# Reading the interface between a minibinder and SsgD

The target is the SsgD protein, or possibly one domain of it: MSAVFDHPVTARLIAEPPATRELSAVLRYDDADPLAVRIVFPADASLDGAEVAWAFARELLDAGLHGPAGEGDVHVWPRDGSRTVIELLSKEGVAVVEFDSGDLRSFLLRSYDAVAAGQEHGETDVEMGLAALLRGV

The starting design is a 64-residue minibinder: NKNFEELKKILEKYYKRSVREKTPQPLNMIYTVLKIKFKDSEELRKMIDDLYKYFRKKLDKALQ

A model of the two together, with the target as the first chain:
């Protein structure tokens, strides 16, 4: 049985019209998908009621807290000592979201309590394949 | 090549997830994981890039 935890955070959306606003978002970690983290944007201010979730590498989030990271559809970098920016690229455009760095750090620590870094060798063939590659020399 | 076969299996699994979920996010996520974990191996990075390019092209056609 897998465990999922949600970590509520305040996010500041910059790229969406109107220009900027604060949002209640959720950081989600599922130990059945241990390499990934998710940002969930509940659409509670919208009549659509649709939430939006973005999945990306936990290692990318962690790296981004210490310096610019990312080569694909998600980029993470510290803006200053207390703020971190996450940029999300899609066909629809670019969303730029700012978070409190402490909130992201707390979420990562909780995720590491669930599945330690380097111990993402879950039940999936992928995690076992990664272990085999790391042992191969 | 054993490393190439293993990398292909990993990327193919996430390609299939991306098709099922109708989003490039799973494939892009695993690509990032692999690039970070093997950043110090030029050989493995090249294989990862080539395989990602191949699966991404297939994915774009499948999602259009």

Every structure and outcome here comes from computational prediction, not from an assay.

The binder has three helices. Helix 1 lies against the target helix carrying Val126, Gly129, Leu130 and Leu133. Along helix 2, binder Gln25 and Met29 meet the target strand running from Trp54 to Ala57, while binder Thr32 and Ile36 rest on target Leu60. Salt bridges join binder Arg17 to target Asp33 and binder Lys37 to target Glu59.

Mutations always refer to the binder. Each candidate is built from and compared with the template, the best design so far.

## 1. Asn3→Arg + Arg17→Leu

Problem: Binder Asn3 touches target Leu133, and binder Arg17 pairs with target Asp33 near the like charge of target Arg38. Does this candidate give SsgD a stronger partner?

Solution: No, a weaker one is predicted. Arg3 still touches target Leu133, but Leu17 makes no lasting contact. Losing the salt bridge may cost more than relieving the repulsion gains.

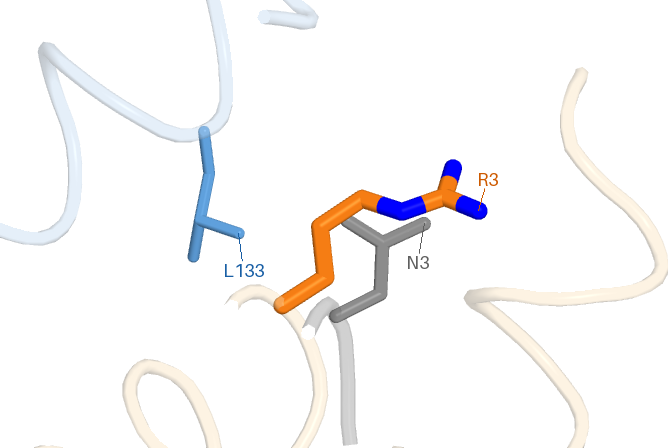
Asn3→Arg beside target Leu133, with the old side chain gray, the new one orange and the target blue. Each close-up shows one of several predicted models, with close polar atoms joined by dashes; the text goes by what most predictions agree on, which may be fewer bonds.

## 2. Tyr14→Leu + Arg17→Tyr

Problem: Binder Tyr14 rests on target Val126, and binder Arg17 pairs with target Asp33. State how these mutations alter the interaction.

Solution: The predicted interaction is greatly diminished, and the binder cannot be placed reliably. Removing an aromatic contact and a salt bridge together may unseat helix 1.

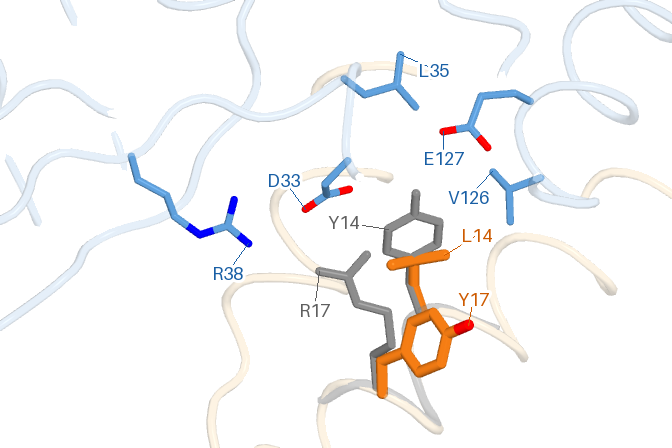
Tyr14→Leu + Arg17→Tyr laid onto the template's pose, near target Asp33, Arg38 and Val126.

## 3. Gln25→Met + Met29→Phe

Problem: Binder Gln25 touches target Trp54 and hydrogen-bonds to the target backbone at Ala55. Binder Met29 covers target Leu35, Ala36, Phe56 and Ala57. Would this candidate bind better or worse?

Solution: Far worse, by prediction, with no dependable bound arrangement. Methionine lacks glutamine's hydrogen-bonding amide, and a rigid ring may fit poorly where flexible Met29 sits.

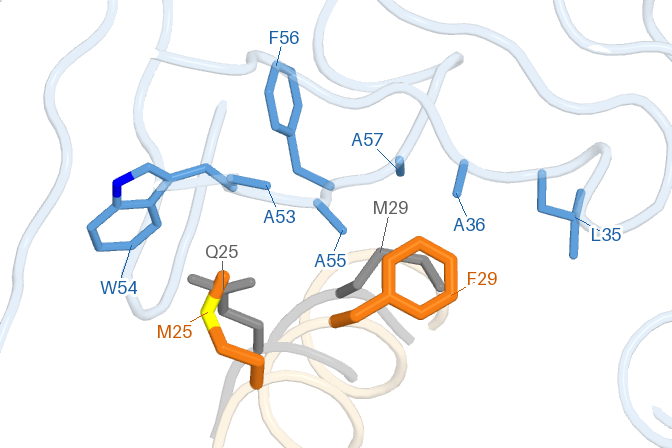
Gln25→Met + Met29→Phe with target Leu35, Trp54, Ala55 and Phe56.

## 4. Asn28→Ser + Asp40→Gly

Problem: Binder Asn28 hydrogen-bonds to target Asp73, while Asp40, in a binder loop, has no regular contact. Do these mutations make a stronger partner?

Solution: Yes, a stronger one is predicted, and it becomes the template. Ser28 bonds to the backbone of target Asp73. Binder Tyr31 now touches target Glu71, and binder Arg45 and Arg56 form salt bridges with target Glu71 and Asp73, respectively. Serine may let this acidic loop approach more closely, though glycine's flexibility or the loss of a negative charge could also contribute.

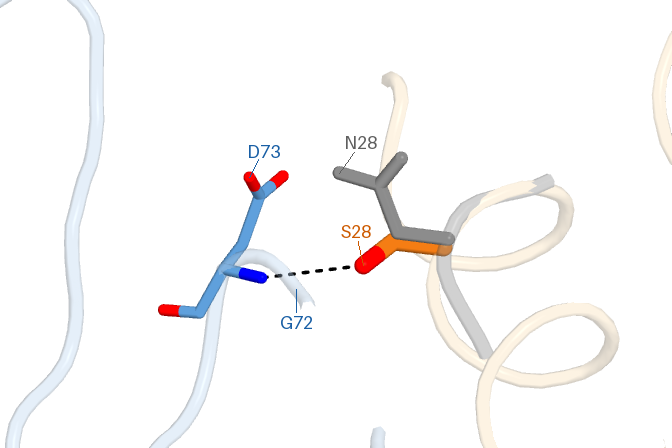
Asn28→Ser beside target Gly72 and Asp73.

## 5. Ser28→Arg + Phe38→Leu

Problem: Binder Ser28 bonds to the backbone of target Asp73, and binder Phe38 lies against target Leu133 and Leu134. How do these mutations alter the interaction?

Solution: They leave the computed interaction about the same, so the template stays. Arg28 forms a salt bridge with target Asp73 and touches target Trp54, while Leu38 keeps both leucine contacts. Binder Met29, however, shifts from target Leu35, Phe56 and Ala57 toward Asp33 and Ala36. Gains and losses may cancel.

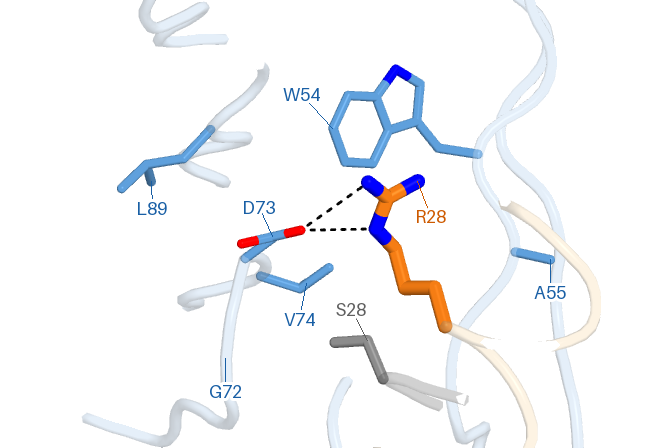
Ser28→Arg with target Trp54 and Asp73.

## 6. Ile36→Val + Lys37→Thr + Phe38→Val

Problem: Binder Ile36 touches target Glu59 and Leu60, binder Lys37 pairs with that glutamate and touches target Leu130, and binder Phe38 covers target Leu133 and Leu134. Would a candidate with these smaller residues bind better or worse?

Solution: Worse, as modelled. Val36 keeps its neighbours, but Thr37 trades the salt bridge for contact with target Leu134, and Val38 loses its hold. The shorter side chains probably lack the reach.

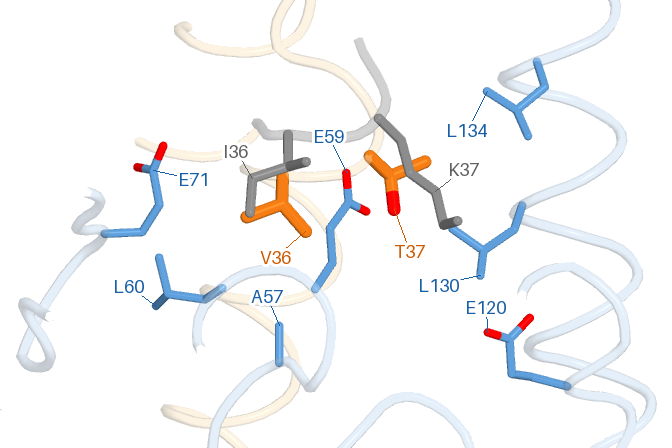
Ile36→Val + Lys37→Thr near target Glu59, Leu60, Leu130 and Leu134.

## 7. Thr32→Ser + Val33→Tyr

Problem: Binder Thr32 sits on target Ala57 and Leu60, while binder Val33 only grazes target Leu35, Ala57 and Glu59. Is this candidate a stronger partner than the template?

Solution: No, it is predicted to be weaker. Tyr33 presses against target Leu35, Ala57 and Leu130, but Ser32 makes only faint contact, and binder Ile10 and Tyr14 lose target Gly129 and Val126. The large ring may gain its contacts by displacing helix 1.

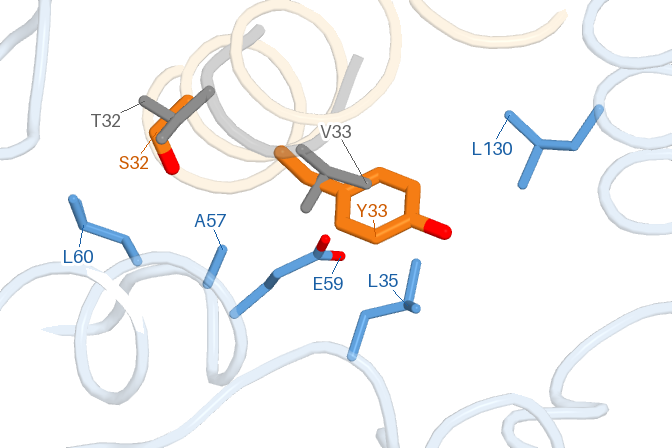
Thr32→Ser + Val33→Tyr among target Leu35, Ala57, Leu60 and Leu130.

## 8. Glu6→Val + Ile10→Tyr

Problem: Binder Glu6 touches target Leu133, and binder Ile10 meets target Gly129 and Leu130. State the effect on the interaction.

Solution: The predicted interaction is essentially unaltered, and the template is kept. Val6 meets target Gly129 and Leu133, and Tyr10 spans target Val126, Glu127 and Leu130. Binder Lys13 switches from target Glu123 to Glu127, while binder Tyr14 loses target Val126. This face seems to exchange contacts without net benefit.

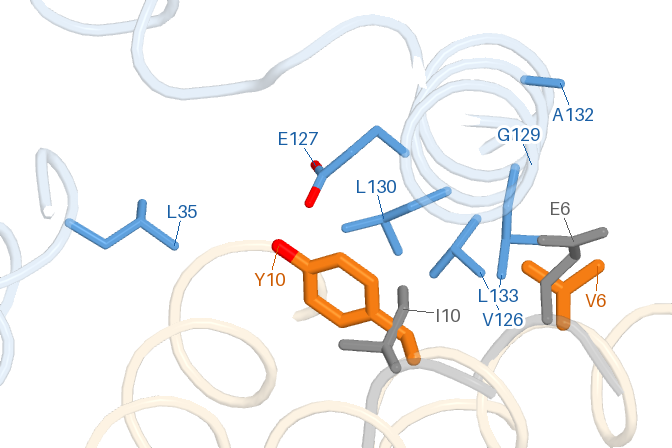
Glu6→Val + Ile10→Tyr along target Val126, Glu127, Leu130 and Leu133.

## 9. Gln25→Ala + Met29→Trp + Arg56→Lys

Problem: Binder Gln25 bonds to target Ala55, binder Met29 covers target Leu35, Phe56 and Ala57, and binder Arg56 pairs with target Asp73. Would this candidate bind better or worse?

Solution: Predicted binding is far worse, and no convincing complex emerges. Alanine cannot supply the side-chain hydrogen bond, and tryptophan may crowd the strand. Lysine keeps the charge, but its effect cannot be separated.

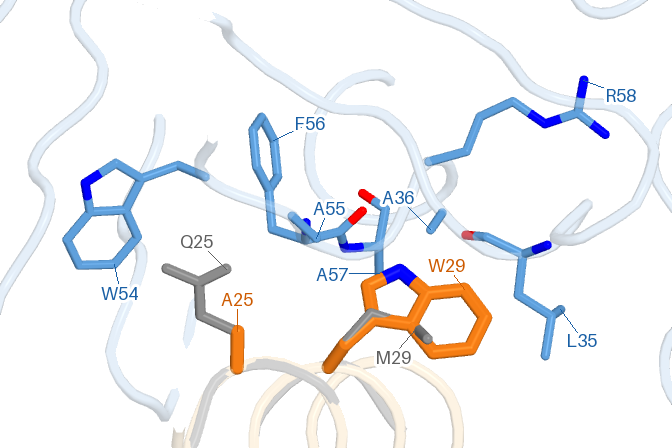
Gln25→Ala + Met29→Trp laid onto the template's pose, near target Leu35, Trp54, Ala55 and Phe56.

## 10. Lys35→His + Phe38→Tyr

Problem: Binder Lys35 forms a salt bridge with target Glu71, and binder Phe38 touches target Leu133 and Leu134. Does SsgD gain a stronger partner?

Solution: No, a weaker one is expected. Tyr38 additionally reaches target Val137, but His35 touches target Glu71 without a salt bridge, and binder Arg45 loses its bridge too. Mostly uncharged histidine probably suits this acidic site less well than lysine.

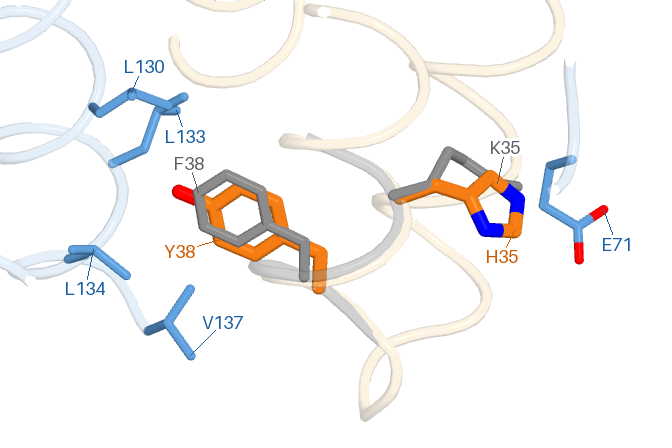
Lys35→His + Phe38→Tyr with target Glu71, Leu133, Leu134 and Val137.

## 11. Leu7→Trp + Gln25→Ile + Ser28→Asn

Problem: Binder Leu7 touches target Leu133, while binder Gln25 and Ser28 bond to the target backbone at Ala55 and Asp73. How does the interaction change?

Solution: The modelled interaction is sharply diminished, leaving the binder's position uncertain. Isoleucine's side chain cannot hydrogen-bond, asparagine reverses part of candidate 4, and tryptophan adds bulk. Any of these could matter.

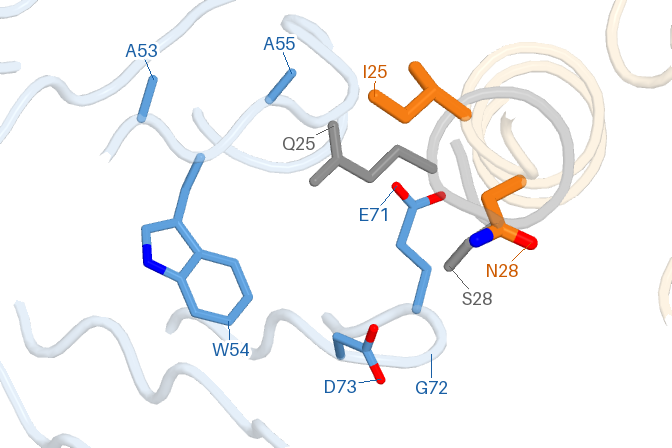
Gln25→Ile + Ser28→Asn near target Trp54, Ala55 and Asp73.

## 12. Ser28→Asp + Thr32→Ser + Phe38→Leu

Problem: Binder Ser28 bonds to target Asp73, binder Thr32 meets target Ala57 and Leu60, and binder Phe38 covers target Leu133 and Leu134. Would this candidate bind SsgD better or worse?

Solution: Far worse, the prediction says. Asp28 puts a negative charge beside target Asp73, and binder Arg45 loses its bridge to target Glu71. Ser32 makes only light contact, while Leu38 retains both leucines. Repulsion in place of a hydrogen bond is a likely cause.

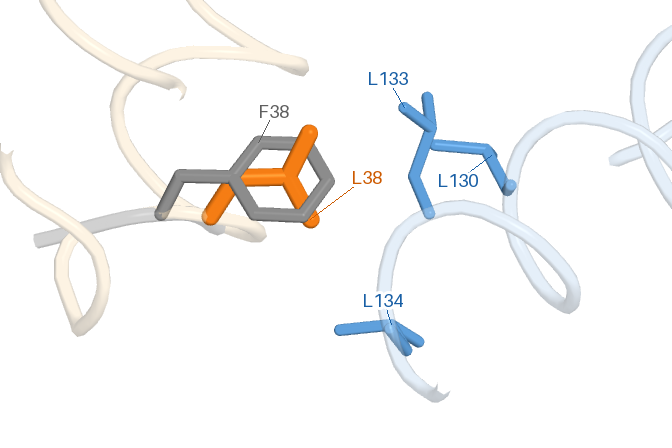
Phe38→Leu beside target Leu130, Leu133 and Leu134.

## 13. Leu34→Lys + Lys37→Ala

Problem: Binder Leu34 brushes target Leu130. Binder Lys37 lies against that leucine and pairs with target Glu59. Do these mutations yield a stronger partner?

Solution: No, a much weaker one is predicted, with no trustworthy placement. Alanine removes the salt bridge, and Lys34 may force a charge into hydrophobic surroundings.

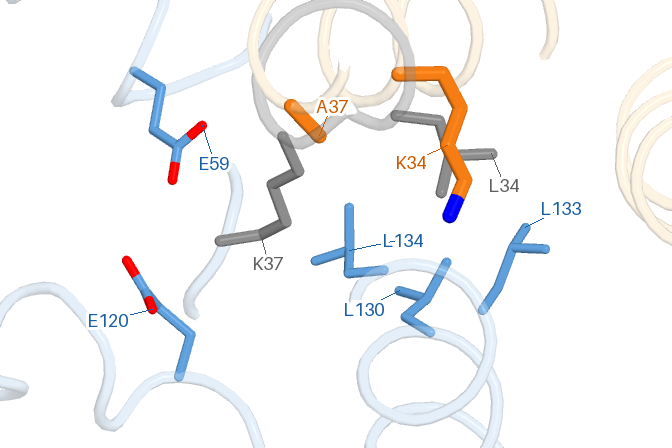
Leu34→Lys + Lys37→Ala near target Glu59 and Leu130.

## 14. Arg20→Lys + Met29→Phe + Val33→Phe

Problem: Binder Arg20 has no lasting contact, binder Met29 covers target Leu35, Phe56 and Ala57, and binder Val33 skims target Leu35, Ala57 and Glu59. State how the interaction responds.

Solution: The computed interaction is greatly diminished. Lys20 stays free, Phe29 adds target Ala36 and Ala55, and Phe33 meets target Leu35 and Leu130. Yet binder Arg17 leaves target Asp33 for Glu123, and binder Tyr14 loses target Val126. As in candidate 7, central bulk may push helix 1 aside.

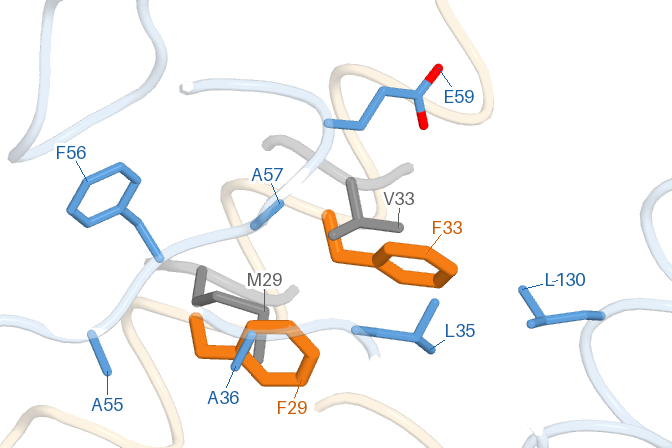
Met29→Phe + Val33→Phe among target Leu35, Phe56, Ala57 and Leu130.

## 15. Ser28→Asn + Phe38→Leu

Problem: Binder Ser28 bonds to the backbone of target Asp73, and binder Phe38 rests on target Leu133 and Leu134. Would this candidate bind the target better or worse than the template?

Solution: It is predicted to bind far worse. Asn28 still bonds to target Asp73 and Leu38 keeps its contacts, but binder Tyr31 and Arg56 lose target Glu71 and Asp73. Candidate 5 differs only in having Arg28 and fares about as well as the template, which implicates asparagine. Size alone cannot explain this, so its bonding geometry may be responsible.

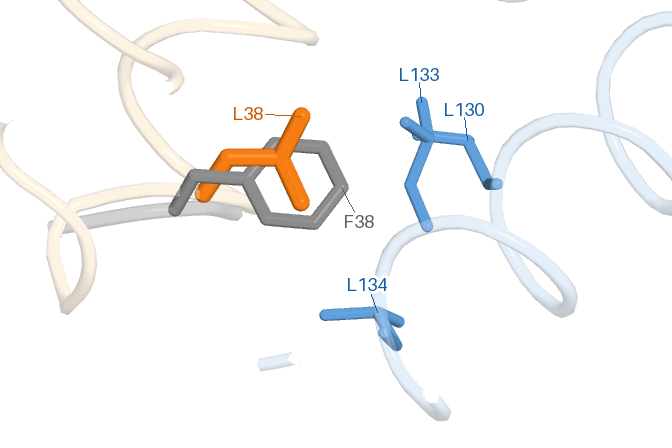
Phe38→Leu with target Leu130, Leu133 and Leu134.

## 16. Thr32→Ser + Leu59→Val

Problem: Binder Thr32 touches target Ala57 and Leu60, while binder Leu59, in helix 3, has no sustained target contact. Is this candidate a stronger partner?

Solution: Yes, it is predicted to be stronger and becomes the template. Ser32 rests on target Leu60, and Val59 remains off the interface. The contacts do not explain the gain.

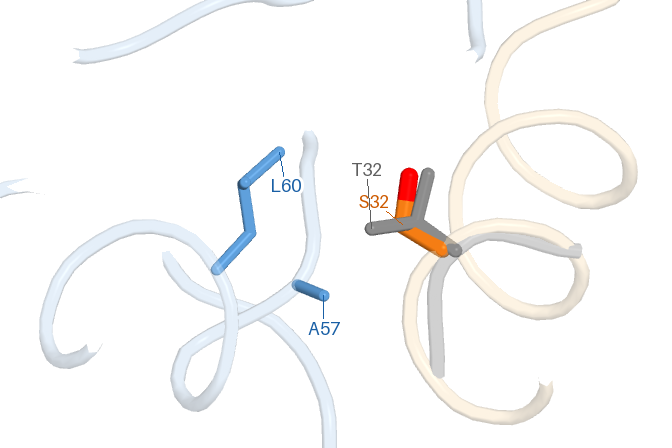
Thr32→Ser beside target Ala57 and Leu60.

## 17. Gln25→Asn + Ser32→Asp + Ile48→Val

Problem: Binder Gln25 touches target Trp54 and bonds to target Ala55, binder Ser32 meets target Leu60, and binder Ile48 makes no regular contact. How do these mutations alter the interaction?

Solution: The predicted interaction is enhanced, and all three are kept. Asn25 gives up target Trp54 but preserves the backbone bond. Asp32 keeps target Leu60 and adds hydrogen bonds to the target backbone at Glu71 and Gly72, while Val48 stays clear. A carboxylate accepting bonds from backbone NH groups plausibly helps even beside an acidic loop, though no candidate isolates it.

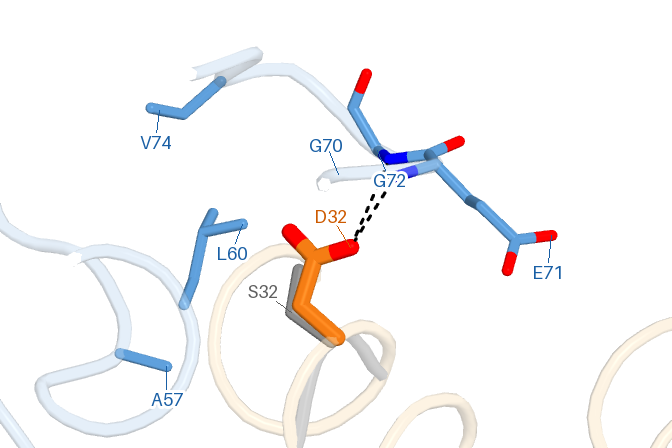
Ser32→Asp with target Leu60, Glu71 and Gly72.

## The final design

The best design carries Gln25→Asn + Asn28→Ser + Thr32→Asp + Asp40→Gly + Ile48→Val + Leu59→Val and is predicted to bind far better than the start, with a confidently modelled interface.

Its sequence is: NKNFEELKKILEKYYKRSVREKTPNPLSMIYDVLKIKFKGSEELRKMVDDLYKYFRKKVDKALQ

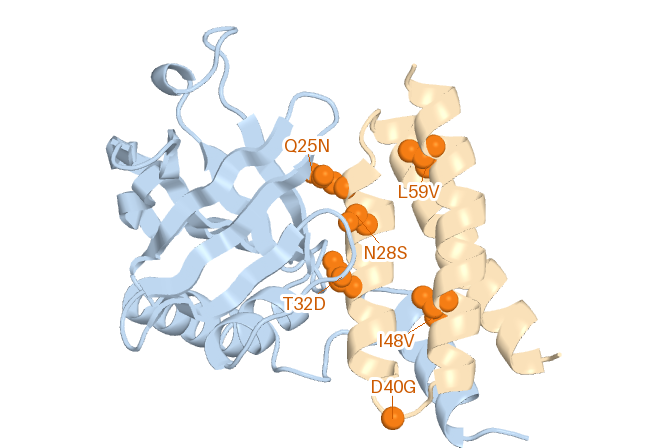
The final complex, with the target pale blue, the binder pale orange and side chains that differ from the start as orange spheres.

## What SsgD wants from a binder

The predictions favor short polar side chains on helix 2 that bond to the target's backbone: binder Asn25, Ser28 and Asp32, facing target Ala55 and the Glu71 to Asp73 loop. Around them, they favor positive charges. Binder Lys35 and Arg45 pair with target Glu71, while binder Arg17, Lys37 and Arg56 pair with target Asp33, Glu59 and Asp73, respectively.

The favored hydrophobic core of the interface is modest in size, with flexible binder Met29 on the target's strand, small Val33 beside it and binder Ile36 on target Leu60. Binder Leu7, Ile10, Tyr14, Leu34 and Phe38 cover the target helix from Val126 to Leu134, and binder positions 6 and 10 tolerate some change.

The predictions disfavor candidates with aromatic rings at binder positions 29 or 33, a nonpolar residue at 25, aspartate or asparagine at 28, lysine at 34, or no positive charge at 17, 35 or 37. Because mutations come in groups, these preferences are inferences. They suggest judging each new contact by what it displaces elsewhere.